Student: An exposed isoleucine sits on a strand in the site on our target, the fibronectin type-III domain of human Fibronectin type 3 and ankyrin repeat domains protein 1. How does our nanobody meet it?

The target: PPSKPHPPVVGKVTHHSIELYWDLEKKAKRQGPQEQWFRFSIEEEDPKMHTYGIIYTGYATKHVVEGLEPRTLYRFRLKVTSPSGECEYSPLVSVSTTREP

The starting nanobody: QVQLQESGGGLVQAGGSLRLSCAVSGSLSSIDLVGWYRQAPGKQREFVASIDSNGSTMYRDSVKGRFTISRDNAKNTVYLQMNSLKPEDTAVYYCNAIQVRRRGRSGGGEYWGQGTQVTVSS

Predicted structure:
Amino acid sequence: PPSKPHPPVVGKVTHHSIELYWDLEKKAKRQGPQEQWFRFSIEEEDPKMHTYGIIYTGYATKHVVEGLEPRTLYRFRLKVTSPSGECEYSPLVSVSTTREP
Amino acid sequence: QVQLQESGGGLVQAGGSLRLSCAVSGSLSSIDLVGWYRQAPGKQREFVASIDSNGSTMYRDSVKGRFTISRDNAKNTVYLQMNSLKPEDTAVYYCNAIQVRRRGRSGGGEYWGQGTQVTVSS
Repeated sequence: PPSKPHPPVVGKVTHHSIELYWDLEKKAKRQGPQEQWFRFSIEEEDPKMHTYGIIYTGYATKHVVEGLEPRTLYRFRLKVTSPSGECEYSPLVSVSTTREP
Repeated sequence: QVQLQESGGGLVQAGGSLRLSCAVSGSLSSIDLVGWYRQAPGKQREFVASIDSNGSTMYRDSVKGRFTISRDNAKNTVYLQMNSLKPEDTAVYYCNAIQVRRRGRSGGGEYWGQGTQVTVSS
């Protein structure tokens, strides 16, 4: 399995969106110049059930979570999937949306 | 729940071609990423190719130019066209699908098929 990743870094936050980055994890996962096949997913925690749903998957190193409620706490983690299809999870990052403008 | 069924594997001589199919239960249009992985005996499973809902593709370097992944939403099927096959392509090929959870509630997850054997003789 891949090494345990760091949580995604929080970028711009509005009343209905949260920007997340993980560029450093992509750089750390490179094995050679020709194969960049680690896949990244952002999972959001359901605060009542403490279960996770995939809200992004792909090969980018940034994602903007949209359609969120104002003044609301959200928790996310990064899931890294290796070329073998095995995966590992970051700790959660907690972030609140802002007030409506 | 999404189920995946691979087909199209078989025995082929080096230089030959095969087309694999991954039939997706329900609607393929609801699936955000479909990929192919392969595993040869005694080796670790490895990524081969993927296609997202926008049609963007990614390939393992060793198969670029020889393999083409495509999707047909009307038939709920993803294809892997494999040309110029080599003995090192011999493996069980697995389809993998990821469905992103939509706002509101339920759904989403990662799903695997049972695999289809591809054997390339020299």

Tutor: That is target I54, and the binder's CDR3 loop runs alongside it. CDR1 and CDR2 lie near target T57 and Y59, while the framework meets target E35 and the P83 loop. Numbering is sequential along each chain, without an antibody scheme. Every structure and binding outcome here is computed from a model, not measured.

Student: Do I98V, R101S and G108S together make this binder stickier?

Tutor: Yes, it is predicted to be stickier, and this becomes the baseline. In CDR3, V98 keeps target I54 and T57 but leaves R39. Binder S101 gives up a salt bridge to target E44, retains its backbone pairing with I54 and adds a hydrogen bond to that backbone. Binder S108 bonds there too, where glycine had no steady contact. Small hydroxyl groups may suit this exposed backbone, though no single mutation can take the credit.

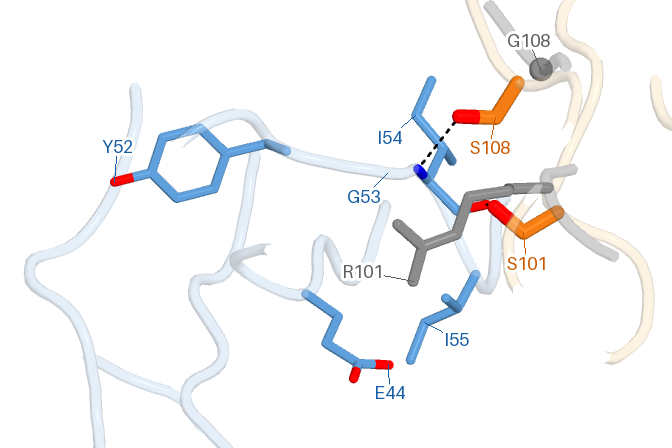
R101S and G108S, with old side chains gray, new ones orange, and target E44, Y52, G53, I54 and I55 blue. Here and below, any dashes link polar atoms that lie close in one sampled model; the discussion ignores those that don't recur across predictions.

Student: I only have budget for variants that improve binding. Does D32L qualify?

Tutor: It doesn't; predicted binding drops sharply. The CDR1 aspartate only grazes target T57, whereas leucine rests against Y56 and T57. But the pose shifts, and binder L33 and S50 lose target Y59, so the local gain may cost the wider fit.

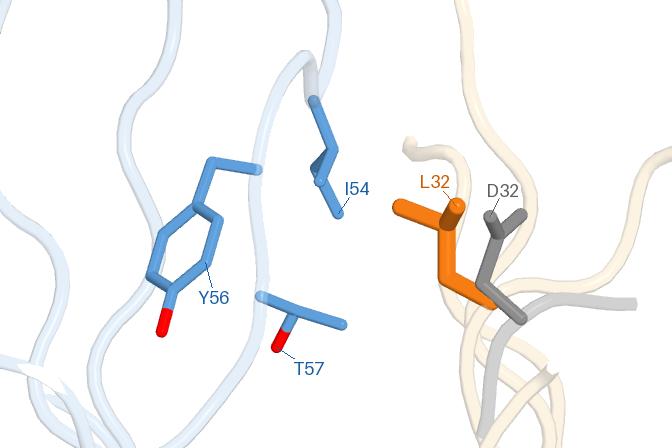
D32L beside target I54, Y56 and T57.

Student: Would L28I, M58I and G104R be worth keeping?

Tutor: Not especially; predicted binding barely changes, so the baseline stays. Binder residue 28 remains off the interface, I58 in CDR2 trades target W37 for Q34, and R104 in CDR3 gains a salt bridge to target E44. Hydrogen bonds to target Y59 and I54 are lost, perhaps cancelling the gains.

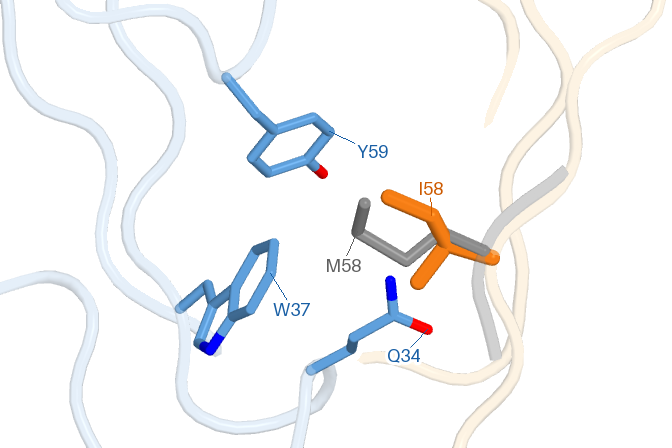
M58I beside target Q34, W37 and Y59.

Student: Do D32Q, L33I and G104R make it stickier?

Tutor: Yes, stickier in the model, and all three join the baseline. Binder Q32 lies against target Y56 and T57 and hydrogen-bonds to the T57 backbone. Binder I33 keeps leucine's partners, target R39, T57 and Y59, while R104 finds no steady partner. Glutamine offers reach plus a polar tip that leucine at 32 lacks, a plausible advantage that this step doesn't isolate.

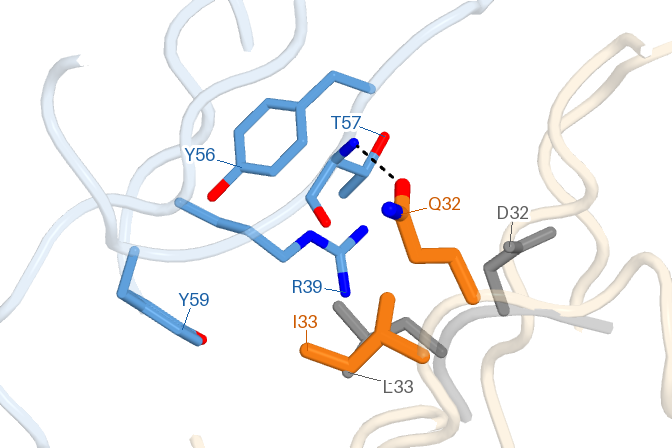
L33I and D32Q beside target R39, Y56, T57 and Y59.

Student: Does S108R earn a place in my budget?

Tutor: No; expected binding goes far down. Serine nestles against target I54 and bonds to its backbone, while arginine holds on to nothing. It is probably too long for such a close approach.

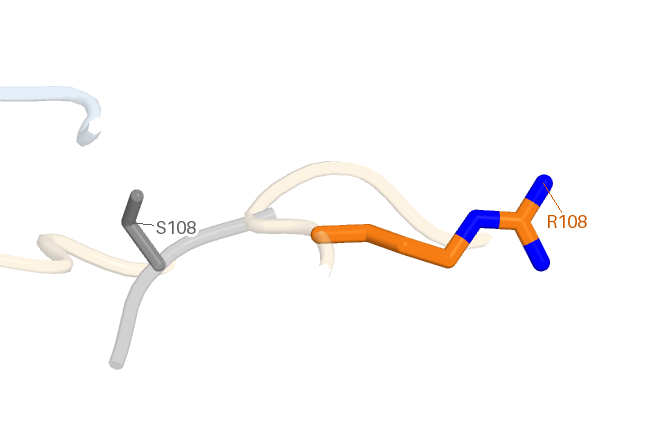
S108R, with the old binder overlaid on the new pose and no target residue near enough to draw.

Student: If V100A were adopted, would it be worth keeping?

Tutor: No, predicted binding declines. This CDR3 valine spans target I54, I55 and Y56. Alanine no longer reaches Y56, and presumably buries less of that hydrophobic stretch.

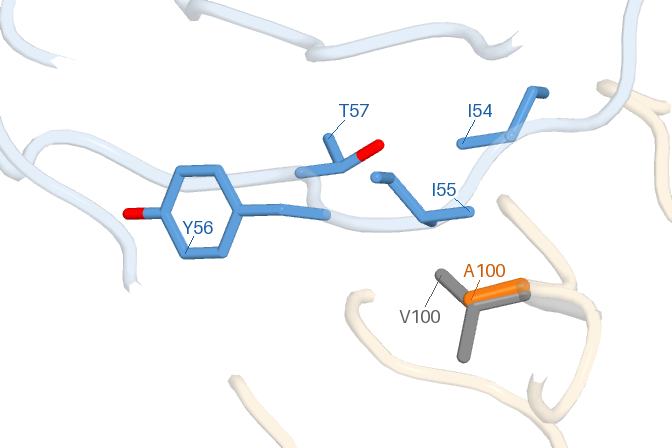
V100A beside target I54, I55, Y56 and T57.

Student: Is the binder stickier with Q99L?

Tutor: No, it is computed to be less sticky. Glutamine only brushes target I54, and leucine makes no steady contact. Yet binder V100 loses target I55 and Y56, and binder S101 loses its backbone pairing, suggesting that position 99 helps shape CDR3.

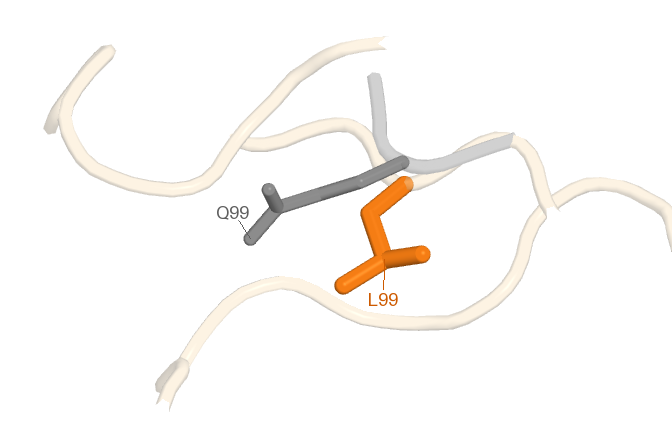
Q99L, with no target residue near enough to draw.

Student: Does E110I qualify as an improvement?

Tutor: It doesn't; the prediction is far worse. The CDR3 glutamate forms salt bridges with target R39 and K79, which isoleucine cannot do. That is the likely cause, but the variant has no reliable modelled placement, so its contacts are uncertain.

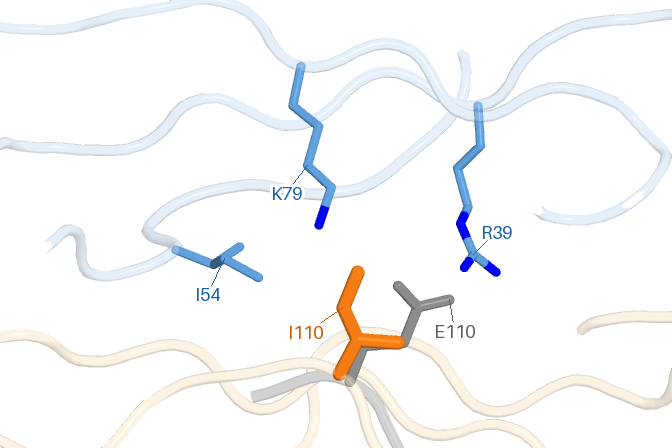
E110I with target R39, I54 and K79.

Student: Would V98D be worth adopting?

Tutor: No, modelled binding declines steeply. Aspartate still touches target I54 and T57, even adding a salt bridge to R39 and a hydrogen bond to T57. However, binder Q32 and S101 lose hydrogen bonds to the target backbone. Burying a charge beside hydrophobic I54 may cost more than the new bonds repay.

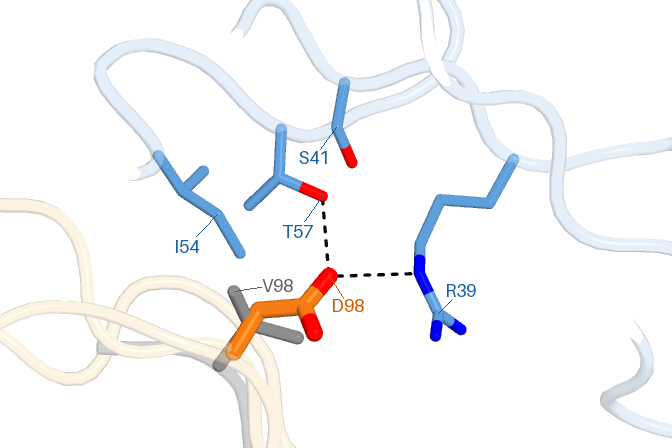
V98D beside target R39, S41, I54 and T57.

Student: Does G109L make it stickier?

Tutor: No, much less sticky by prediction. Leucine presses on target I54, which the CDR3 glycine only skims, but the binder's framework loses contacts with target Q34, E35 and S84. Bulk here may act as a wedge.

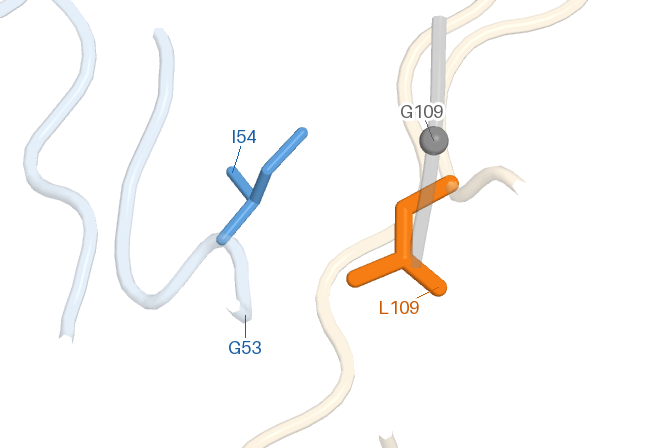
G109L beside target G53 and I54.

Student: Do M58H, S101N and G109F together merit my budget?

Tutor: They don't; predicted binding falls a long way. Binder H58 loses target Q34, N101 keeps the backbone pairing without serine's extra bond, and F109 scarcely reaches target Y52 and I54. The pose also shifts. This fits a dislike of bulk at 109, although the blame can't be separated.

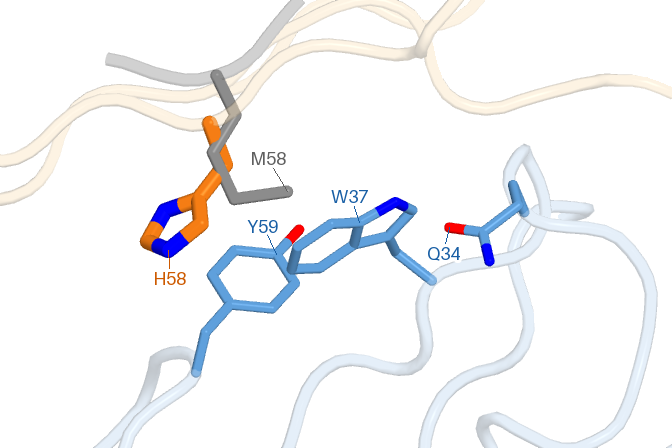
M58H beside target Q34, W37 and Y59.

Student: Would S108K be worth keeping?

Tutor: No, expected binding declines greatly. Lysine loses serine's hydrogen bond and close fit to target I54, and the binder shifts, shedding contacts with target Q34 and E35. As with arginine, a long, charged side chain seems unsuitable here.

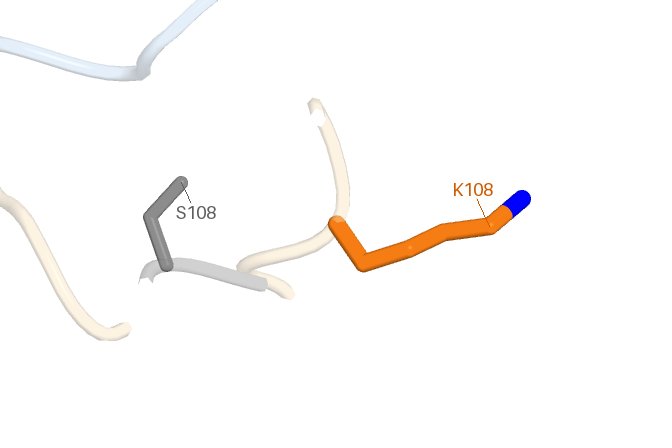
S108K, with the old binder overlaid on the new pose and no target residue near enough to draw.

Student: Is it stickier with V100S, R104F and S108K combined?

Tutor: No, far less sticky in the model. Binder F104 finds new contacts with target E44, E45, D46 and G53, but S100 only grazes target I54 and I55, and K108 has no steady partner. The new patch apparently cannot replace the hold on that strand.

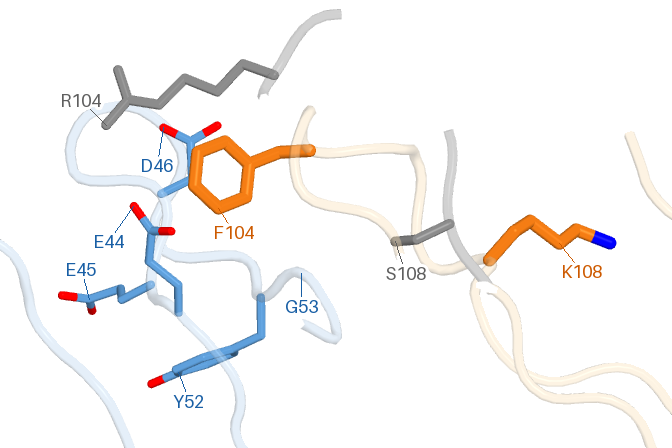
R104F and S108K with target E44, E45, D46, Y52 and G53, the old binder overlaid on the new pose.

Student: Does E110D qualify for the budget?

Tutor: It qualifies; predicted binding goes up, and this is the new baseline. Aspartate keeps the salt bridges to target R39 and K79, so the contacts alone don't explain the gain. A shorter acid may lose less freedom when it pairs.

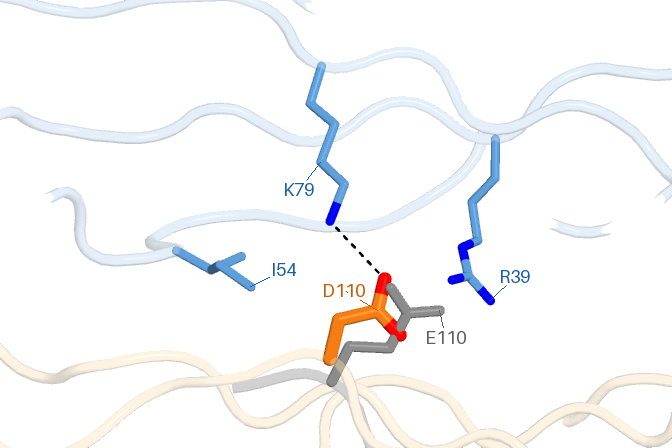
E110D beside target R39, I54 and K79.

Student: If S50V were adopted, should it stay?

Tutor: No, computed binding declines sharply. Either side chain at this CDR2 position only brushes target Y59. Elsewhere, binder Y37 trades target P83 for G85, and binder R104 gains a salt bridge to target E44. These changes don't account for so large a loss.

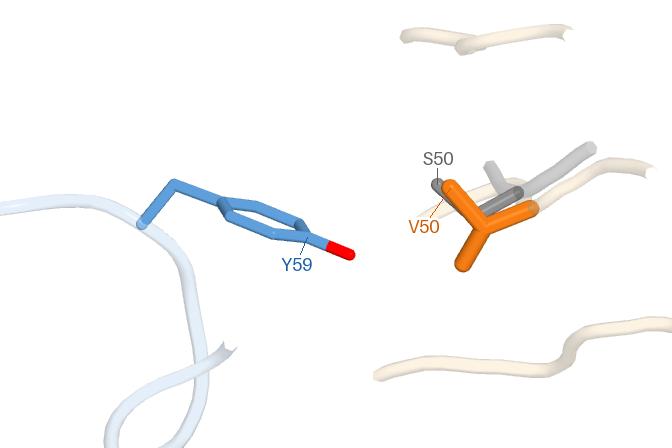
S50V beside target Y59.

Student: Do I33L, Q99K and S101R make it stickier?

Tutor: No, the prediction is less sticky. Binder L33 picks up target Y59, K99 stays marginal, and R101 regains the salt bridge to target E44 at the expense of serine's extra bond to I54. Binder Q32 also loses target T57. Those bonds to the backbone may matter more than an exposed charge pair.

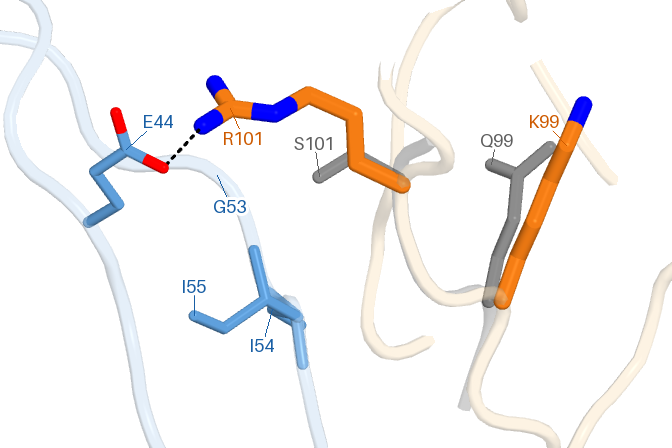
S101R and Q99K with target E44, G53, I54 and I55.

Student: Do M58I, V98I and V100A qualify?

Tutor: They don't; modelled binding goes far down. Binder I58 loses target W37, I98 adds target R39, and A100 keeps only a faint touch on target I54. Binder S101 loses its extra bond too. V100A is unfavorable alone on an earlier baseline, so it probably contributes.

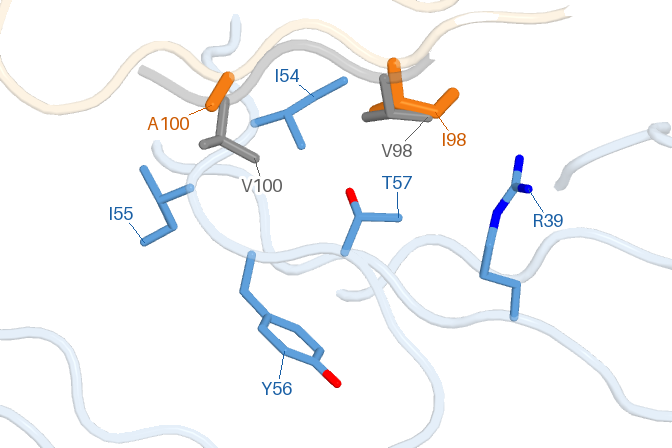
V98I and V100A beside target R39, I54, I55, Y56 and T57.

Student: Which design comes out best overall?

Tutor: The one carrying D32Q, L33I, I98V, R101S, G104R, G108S and E110D. It is predicted to bind far better than the start, with a confidently modelled interface.

Its sequence: QVQLQESGGGLVQAGGSLRLSCAVSGSLSSIQIVGWYRQAPGKQREFVASIDSNGSTMYRDSVKGRFTISRDNAKNTVYLQMNSLKPEDTAVYYCNAVQVSRRRRSGSGDYWGQGTQVTVSS

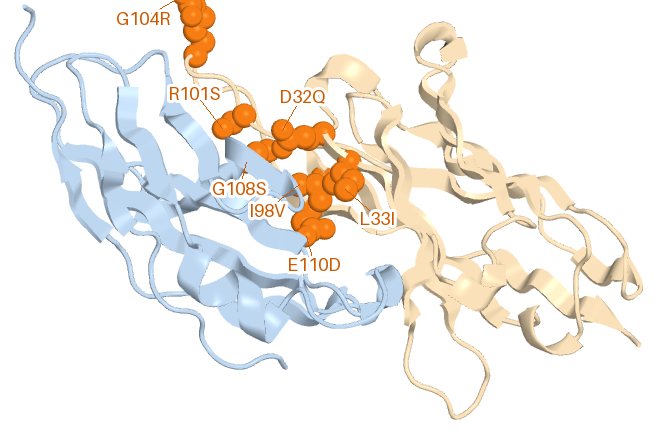
The whole final complex, with the target pale blue, the binder pale orange and side chains that differ from the start as orange spheres.

Student: So what does this target want from a binder?

Tutor: The predictions favor a close fit along the target strand from I54 to T57. On the binder, that means valines at 98 and 100 to cover its hydrophobic surface, with serines at 101 and 108 and glutamine at 32 to bond to its backbone, though several of these arrive in combination. They also favor an acid at binder 110, preferably aspartate, facing target R39 and K79. Around this core, binder I33 meets target R39 and T57, binder M58 covers target Q34, W37 and Y59, and the framework holds target P83 and S84.

They disfavor long, positive side chains at binder 108, bulk at 109, an acid at 98, a smaller residue at 100 and leucine at 32. Binder S50 and Q99 look worth preserving despite their faint contacts. Above all, they argue against gaining a new contact at the cost of the existing fit along the strand.